# Designing a nanobody against an Asp23/Gls24 family protein

Our target was an Asp23/Gls24 family protein from Streptomycetaceae.

Target sequence: MIPDRVVARIAARVASTALHRITGPQHPLTDLAAPGAHATAHNGTAQLALSVDLPYPTDITATCRQLQREVTEQVAHLTGLDIGEVMVTVRRLVVAGQPGRVR

Starting nanobody sequence, numbered sequentially along the chain: AVQLQASGGGFVQPGGSLRLSCAASGFTLNGYVVGWFRQAPGKEREFVSAIRWSLGILYYADSVKGRFTISRDNSKNTVYLQMNSLRAEDTATYYCAAGERFSEDAGRYDYWGQGTQVTVSS

Predicted structure:
């Protein structure tokens, strides 16, 4: 049985890697704070909650959909859990060289 | 007819909690962002929080981060705003709204509910 905090740590690391890959080509100079994550696992299924910064400008919906897909796939592979819902909080939008605000 | 109904306001002491509800009727929230806005007397309407219903993408104004939590219940077609650690400056009429895209600008939302009063008094 994997503890919820361990699943959350895996999810945060996976989210960080995925965001860098998804947003890096369009925003090579934007430095994003690390994602936060929370997980609740029950009966072989986990629900995930992520907190992220996104670079500005970006298609928030498309970026978050791809992030949700990649986190679901990678966390399931690494933990063996089925992943139910991945909720994403957009903390702020970041302009290169400035920590951002949500717009 | 398309309607949003905000409820759950009341009178509370500083540090207290309230939960607001925004129930939709006459349409599905799929494809919509539901936002909470508030307006104190003599002030402009300001953004509080929003959720993109079907995708579970959440937004908070800086002034409420860590204190307020937005959520949804698909079975009730309802959005909730859990307000904890309330302060006097949270006193306002709270409104829920629906639009096709997230915005902090109230003018970008197409459907509005009637407001519910939240009063936080010392």
């Amino acid at each position: 049985m994997i503890p919820d905090r361990v699943v959350a740590r895996i999810a945060a690391r996976v989210a960080s890697t995925a965001l860098h890959r998804i947003t890096g080509p369009q925003h090579p100079l934007t430095d994003l704070a690390a994602p936060g994550a929370h997980a609740t696992a029950h009966n072989g299924t986990a629900q995930l909650a992520l907190s992220v910064d996104l670079p500005y400008p970006t298609d928030i919906t498309a970026t978050c959909r791809q992030l949700q897909r990649e986190v679901t796939e990678q966390v399931a592979h690494l933990t063996g859990l089925d992943i139910g819902e991945v909720m994403v909080t957009v903390r702020r939008l970041v302009v290169a060289g400035q920590p951002g605000r949500v717009r | 007819a398309v309607q949003l109904q905000a409820s759950g306001g009341g009178f509370v002491q500083p540090g207290g909690s309230l939960r607001l509800s925004c129930a939709a009727s006459g349409f599905t929230l799929n494809g919509y962002v539901v936002g909470w806005f508030r307006q104190a007397p003599g002030k402009e309407r300001e953004f509080v929080s929003a959720i993109r219903w079907s995708l579970g993408i959440l937004y908070y104004a800086d002034s409420v981060k860590g204190r307020f939590t937005i959520s949804r219940d698909n079975s009730k077609n309802t959005v909730y705003l859990q307000m904890n650690s309330l302060r006097a400056e949270d006193t306002a009429t709270y409104y829920c709204a629906a639009g096709e895209r997230f915005s902090e600008d109230a003018g970008r939302y197409d459907y509005w509910g009637q407001g519910t009063q939240v009063t936080v008094s010392s």

All the structures and shifts in binding were computed by a structure prediction model, and none was measured.

## The CDR2 loop

The first trial was p.Trp53Phe, in the binder's CDR2, where the tryptophan had no consistent contact with the target. The variant's affinity was estimated to be higher than that of the starting design, so it became our baseline, the design on which further changes were made. Phe53 made no consistent contact either, so the contacts did not explain the gain.

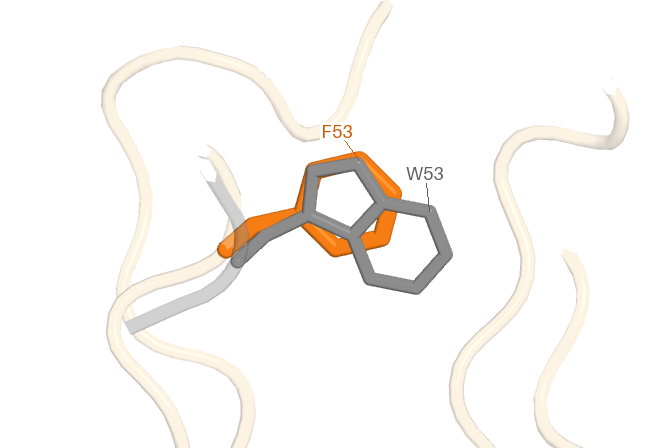
The binder's p.Trp53Phe, with the old side chain gray and the new one orange; target residues, blue in the close-ups, were here too distant to draw. In every panel, a dashed line is a polar contact in that particular model; the text counts only contacts that most of the models share.

Next came p.Leu58His. The binder's Leu58 lay along a target strand, its backbone hydrogen-bonded to Val88 and Val90 and its side chain resting on Thr89. This change was flagged as probably binding far more loosely than the baseline, and leucine stayed. The model could no longer place the binder with confidence. Histidine has the same backbone groups to offer, so I would infer that leucine's particular shape and nonpolar surface helped hold the two backbones together.

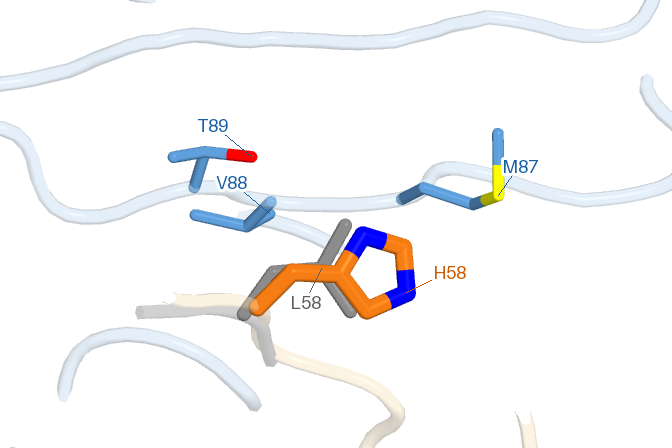
The binder's p.Leu58His beside target Met87, Val88 and Thr89.

One position back, p.Ile57Phe replaced a binder isoleucine that sat against Cys64, in a target helix. Given this change, the model expected greatly diminished binding, and the baseline stood. No reliable arrangement of the complex emerged. Both side chains are hydrophobic, so that property alone was apparently insufficient; a broad, rigid ring may have been the wrong shape for the space between the target's helix and strand.

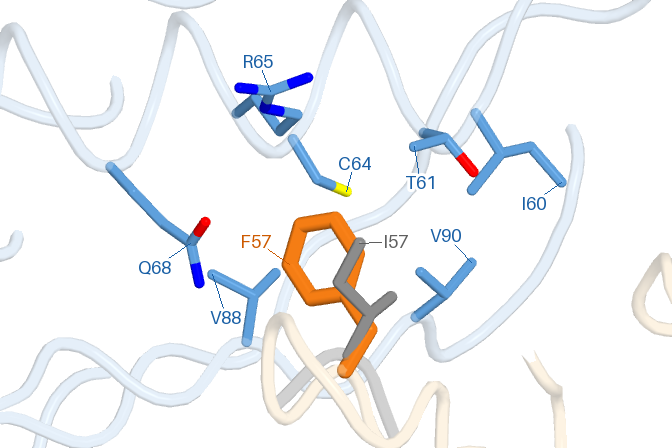
The p.Ile57Phe variant laid onto the baseline's pose, among target residues including Ile60, Cys64, Val88 and Val90.

The fourth trial was p.Leu55Gly. The binder's Leu55 did two things on that same helix: it leaned on Arg65, and its backbone formed a hydrogen bond to Gln68. With glycine on the binder, predicted affinity decreased relative to the baseline, and the change was dropped. Gly55 kept the hydrogen bond but lost the packing. Remember that arginine has a stretch of hydrocarbon below its charged tip, which a leucine can cover. Giving up that contact was the likely cost.

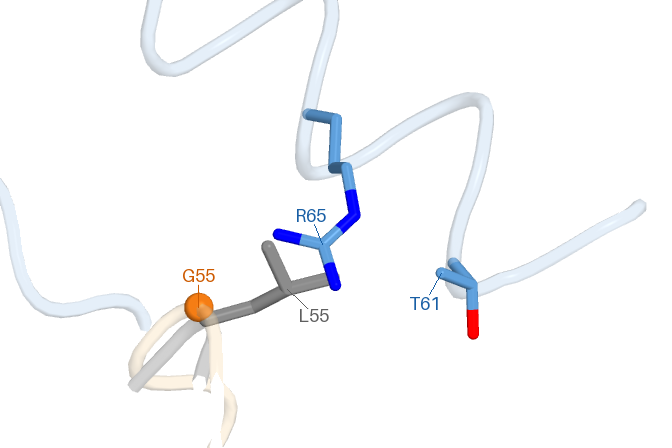
The binder's p.Leu55Gly near target Thr61 and Arg65.

Then came p.Gly56Asp, at a binder glycine whose one contact was a backbone-to-backbone hydrogen bond with target Val88. The change was predicted to weaken affinity sharply against the baseline and was set aside. The model found no convincing way to seat this variant. A plausible reading is that a small, polar side chain was ill suited to the neighbourhood of target Met87, with the negative charge of target Glu85 adding repulsion.

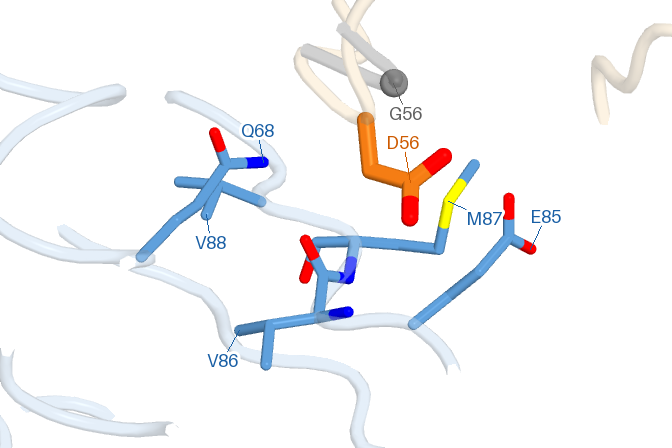
The p.Gly56Asp variant superimposed on the baseline's pose, with target Gln68 and Glu85 through Val88.

With p.Leu55His we returned to the binder leucine that touched target Arg65 and bonded through its backbone to Gln68. Affinity was estimated to be far lower than the baseline's, so Leu55 remained. This time the complex was too uncertain for contacts to be read. Glycine had merely removed a side chain, whereas histidine may also have pushed an awkward polar ring against the arginine, which would fit the larger penalty.

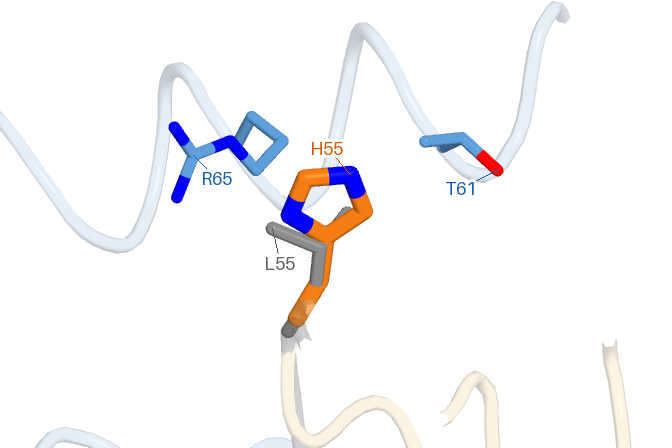
The binder's p.Leu55His with target Thr61 and Arg65.

The seventh trial, p.Tyr59Phe, took a single hydroxyl off a binder tyrosine that lay against target Val90. The prediction pointed to much looser binding than the baseline's, and tyrosine was retained. The variant had no dependable position on the target. That suggested a role for the hydroxyl, but no hydrogen bond from it to the target had been seen, so the reason remained open.

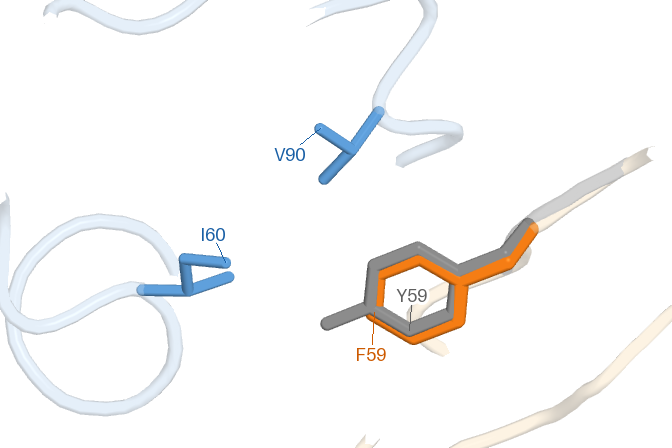
The p.Tyr59Phe variant overlaid on the baseline's pose, next to target Ile60 and Val90.

In p.Ile57Leu, the binder isoleucine on target Cys64 was exchanged for its isomer. The model expected binding to fall steeply from the baseline, and the change went no further. It could not settle on a bound structure. Notice that size and hydrophobicity were essentially conserved, while the branch moved one carbon farther from the backbone. Isoleucine's branching at the beta carbon may have mattered both for the fit and for keeping this segment extended.

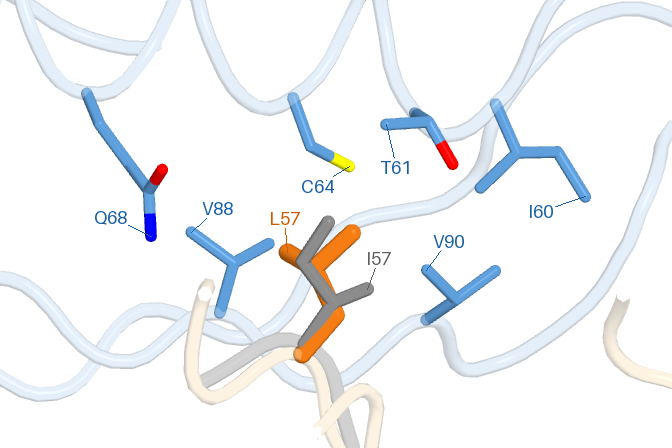
The p.Ile57Leu variant placed on the baseline's pose, with target Ile60, Thr61, Cys64, Gln68, Val88 and Val90.

## CDR3 and the middle of CDR2

The ninth trial took us to the binder's CDR3 with p.Gly107Asp, at a glycine that had no lasting contact with the target. Computed affinity roughly matched that of the baseline, which was kept. Asp107 found no regular partner either, so the added charge presumably lay too far from the target to matter.

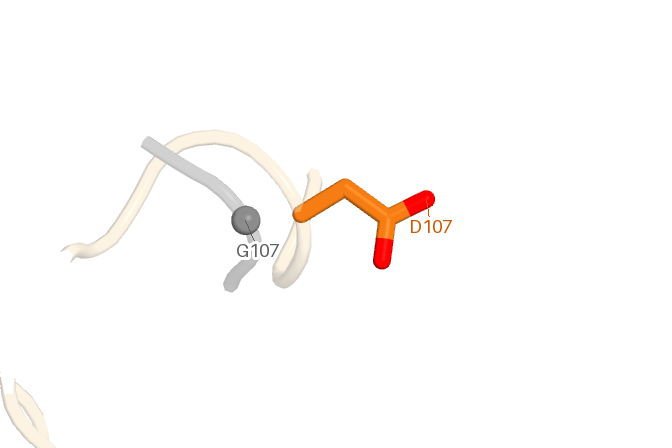
The binder's p.Gly107Asp, with no target residue near enough to draw.

Back in CDR2, p.Leu58Val shortened the binder residue that rested on target Thr89 and paired its backbone with Val88 and Val90. This was predicted to weaken affinity severely compared with the baseline, and Leu58 stayed. The model gave no trustworthy placement. Valine is nonpolar and generally comfortable in strands, yet it fared badly, as histidine had. Together the two suggested that this site called for leucine's reach and shape.

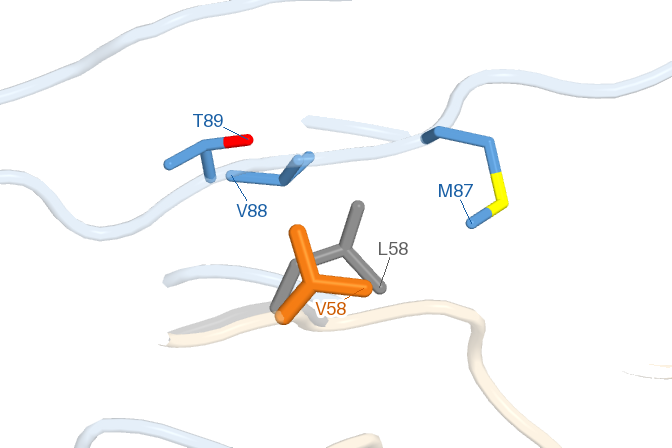
The binder's p.Leu58Val alongside target Met87, Val88 and Thr89.

Next was p.Gly56Leu, at the binder glycine that met the target only through its backbone bond to Val88. The variant's affinity was estimated to be higher than the baseline's, and p.Trp53Phe+p.Gly56Leu became the new baseline. Leu56 preserved the hydrogen bond and added packing against target Glu85 and Met87. So there had been room for a side chain. Leucine probably helped by covering the methionine and the hydrocarbon part of the glutamate, something aspartate was poorly equipped to do.

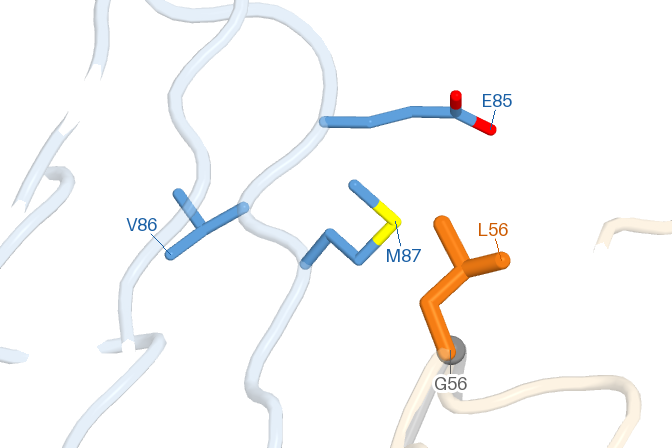
The binder's p.Gly56Leu beside target Glu85, Val86 and Met87.

The twelfth trial, p.Ile57Arg, put a long, positively charged side chain where the binder's isoleucine met target Cys64. It was flagged as likely to bind far more loosely than the baseline and was discarded. No credible complex was obtained. Burying a charge is costly, which may have compounded a mismatch in shape. With phenylalanine and leucine also disfavored, the site appeared quite specific for isoleucine.

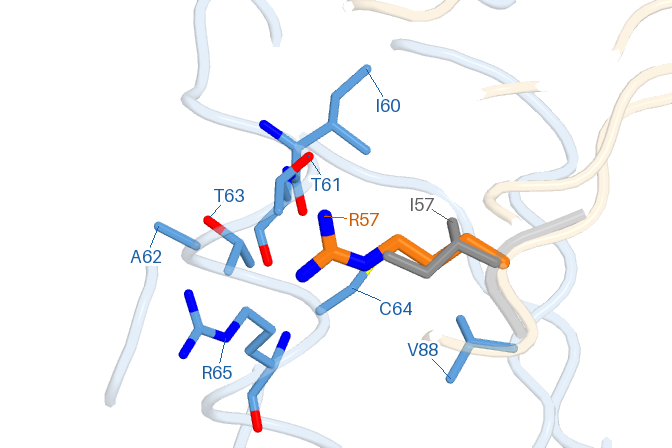
The p.Ile57Arg variant laid over the baseline's pose, with target Ile60 through Arg65 and Val88.

Then p.Leu56Asn replaced the binder leucine that covered target Glu85 and Met87 and shared a backbone bond with Val88. Given asparagine, the model expected much poorer binding than the baseline's, so leucine was kept. Asn56 still touched Met87, retained the backbone bond and even formed a hydrogen bond to Glu85, but the binder's neighbouring Leu55 lost its packing on target Arg65. An extra hydrogen bond need not be a net gain, since both partners must give up water to make it. Here it probably could not repay the loss of nonpolar contact.

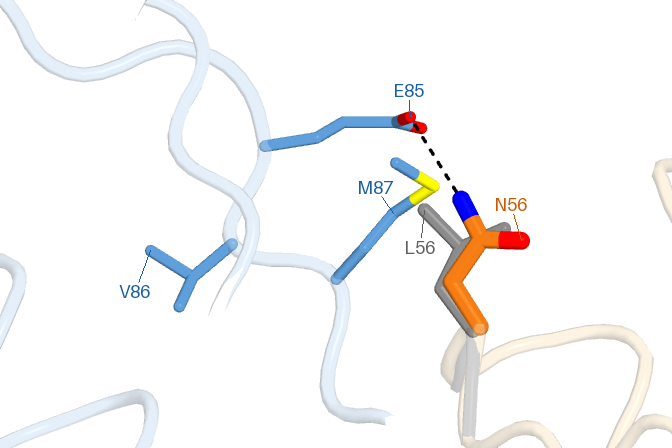
The binder's p.Leu56Asn with target Glu85, Val86 and Met87.

## The loops around the central contacts

In the binder's CDR1, p.Asn30Asp altered an asparagine with no persistent target contact. The change was predicted to leave affinity about as it was, and the baseline carried on without it. Asp30 likewise stayed clear of the target, which was presumably why turning an amide into an acid made so little difference.

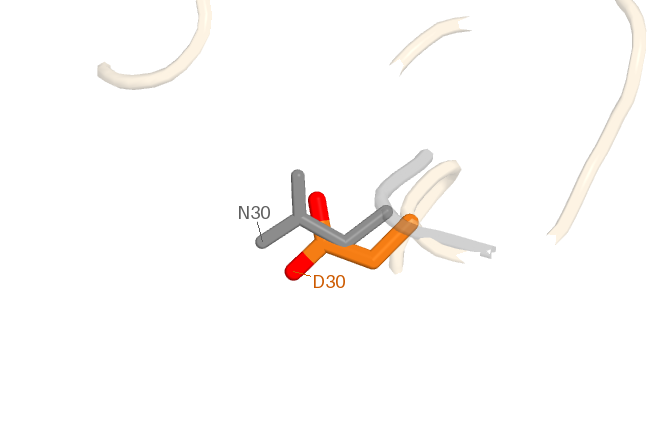
The binder's p.Asn30Asp, with no target residue within drawing distance.

The fifteenth trial was p.Arg52His, in CDR2, where the binder's arginine only grazed target Thr61. With histidine there, modelled affinity increased relative to the baseline, and the change was carried forward with the earlier two. His52 settled against Thr61, and over in CDR3 the binder's Phe102 gained contact with target Ile60. A compact ring may have suited this end of the helix better than a long, charged chain, letting the neighbouring loop close in too.

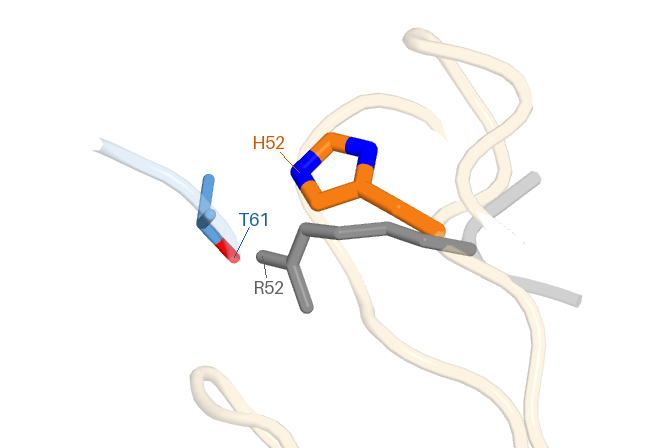
The binder's p.Arg52His next to target Thr61.

In CDR3 itself, p.Arg101Lys replaced a binder arginine that formed a salt bridge with target Asp59. Affinity was estimated to be close to the baseline's, and arginine stayed. Lys101 kept the positive charge but only brushed Asp59. The bridge may therefore have contributed little, or a nearby positive charge may have been enough.

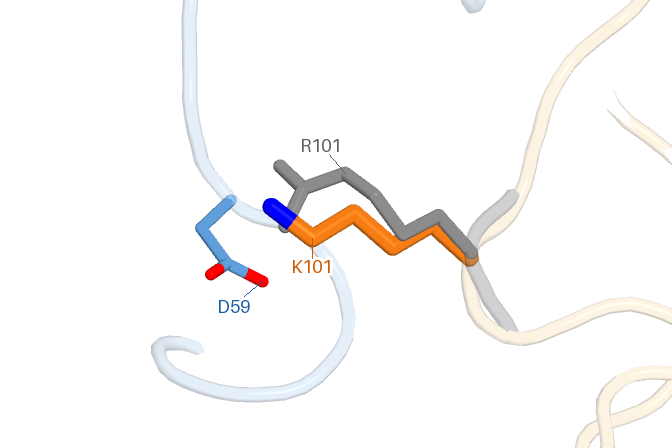
The binder's p.Arg101Lys near target Asp59.

A little farther along CDR3, p.Asp105Ser removed the charge of a binder aspartate that had no stable target contact. Predicted binding was probably indistinguishable from the baseline's, and the change was not adopted. Ser105 made no stable contact either, although the salt bridge between the binder's framework Arg72 and target Glu85 disappeared. The contacts did not reveal why, but the outcome hinted that this bridge was not essential.

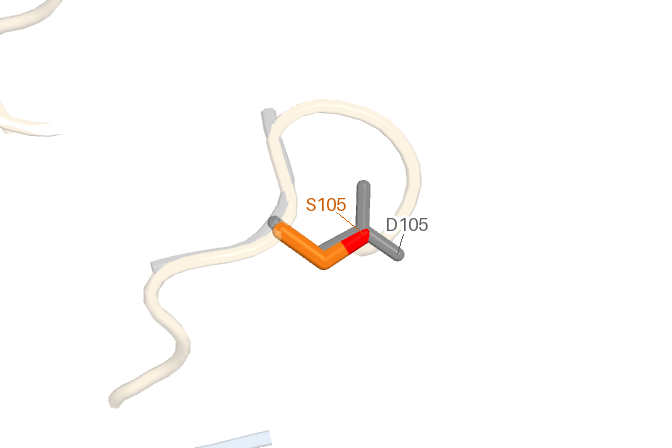
The binder's p.Asp105Ser, with no target residue close enough to show.

## The interface as a whole

The best design was p.Arg52His+p.Trp53Phe+p.Gly56Leu, with all three changes in CDR2. It was predicted to bind far better than the starting nanobody, and its interface was modelled with confidence.

Final sequence: AVQLQASGGGFVQPGGSLRLSCAASGFTLNGYVVGWFRQAPGKEREFVSAIHFSLLILYYADSVKGRFTISRDNSKNTVYLQMNSLRAEDTATYYCAAGERFSEDAGRYDYWGQGTQVTVSS

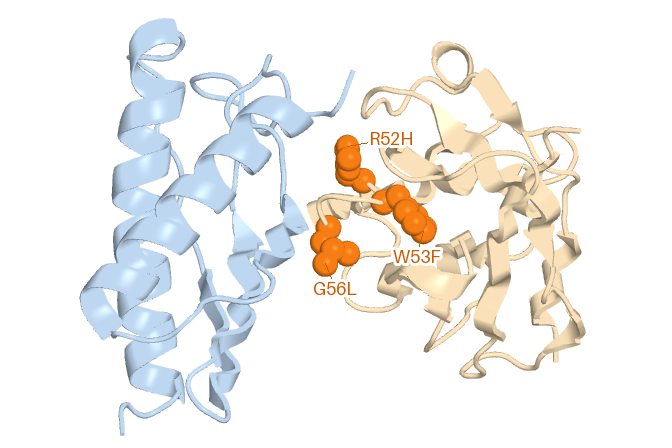
The whole final complex, with the target pale blue, the binder pale orange and the side chains that differ from the start as orange spheres.

So what did this target want? Above all, the predictions favored a CDR2 that paired its backbone with the target strand at Val88 and Val90 while laying side chains against both that strand and the adjacent helix. On the helix side, they favored binder Leu55 on Arg65, Ile57 on Cys64 and a compact His52 on Thr61. On the strand side, they favored binder Leu56 over Glu85 and Met87, Leu58 over Met87 and Thr89, and Tyr59, hydroxyl included, on Val90, with a further contact to target Val102. Phenylalanine was preferred to tryptophan at binder position 53, for reasons the contacts did not show.

Around this core, the binder's Tyr60, Lys65, Phe102 and Glu104 met target Thr89, Arg91, Ile60 and Val102 respectively, though no trial tested them directly. The salt bridges from binder Arg72 and Arg101 could each be lost with little predicted effect, and altering the charge at binder positions 30, 105 or 107 brought no clear benefit.

What the predictions disfavored was polar or charged side chains at binder positions 55 through 58, removal of the side chain at 55, and even conservative substitutions at 57, 58 and 59. They favored preserving those exact shapes and adding packing next door, where the starting side chain had been absent or had scarcely reached the target.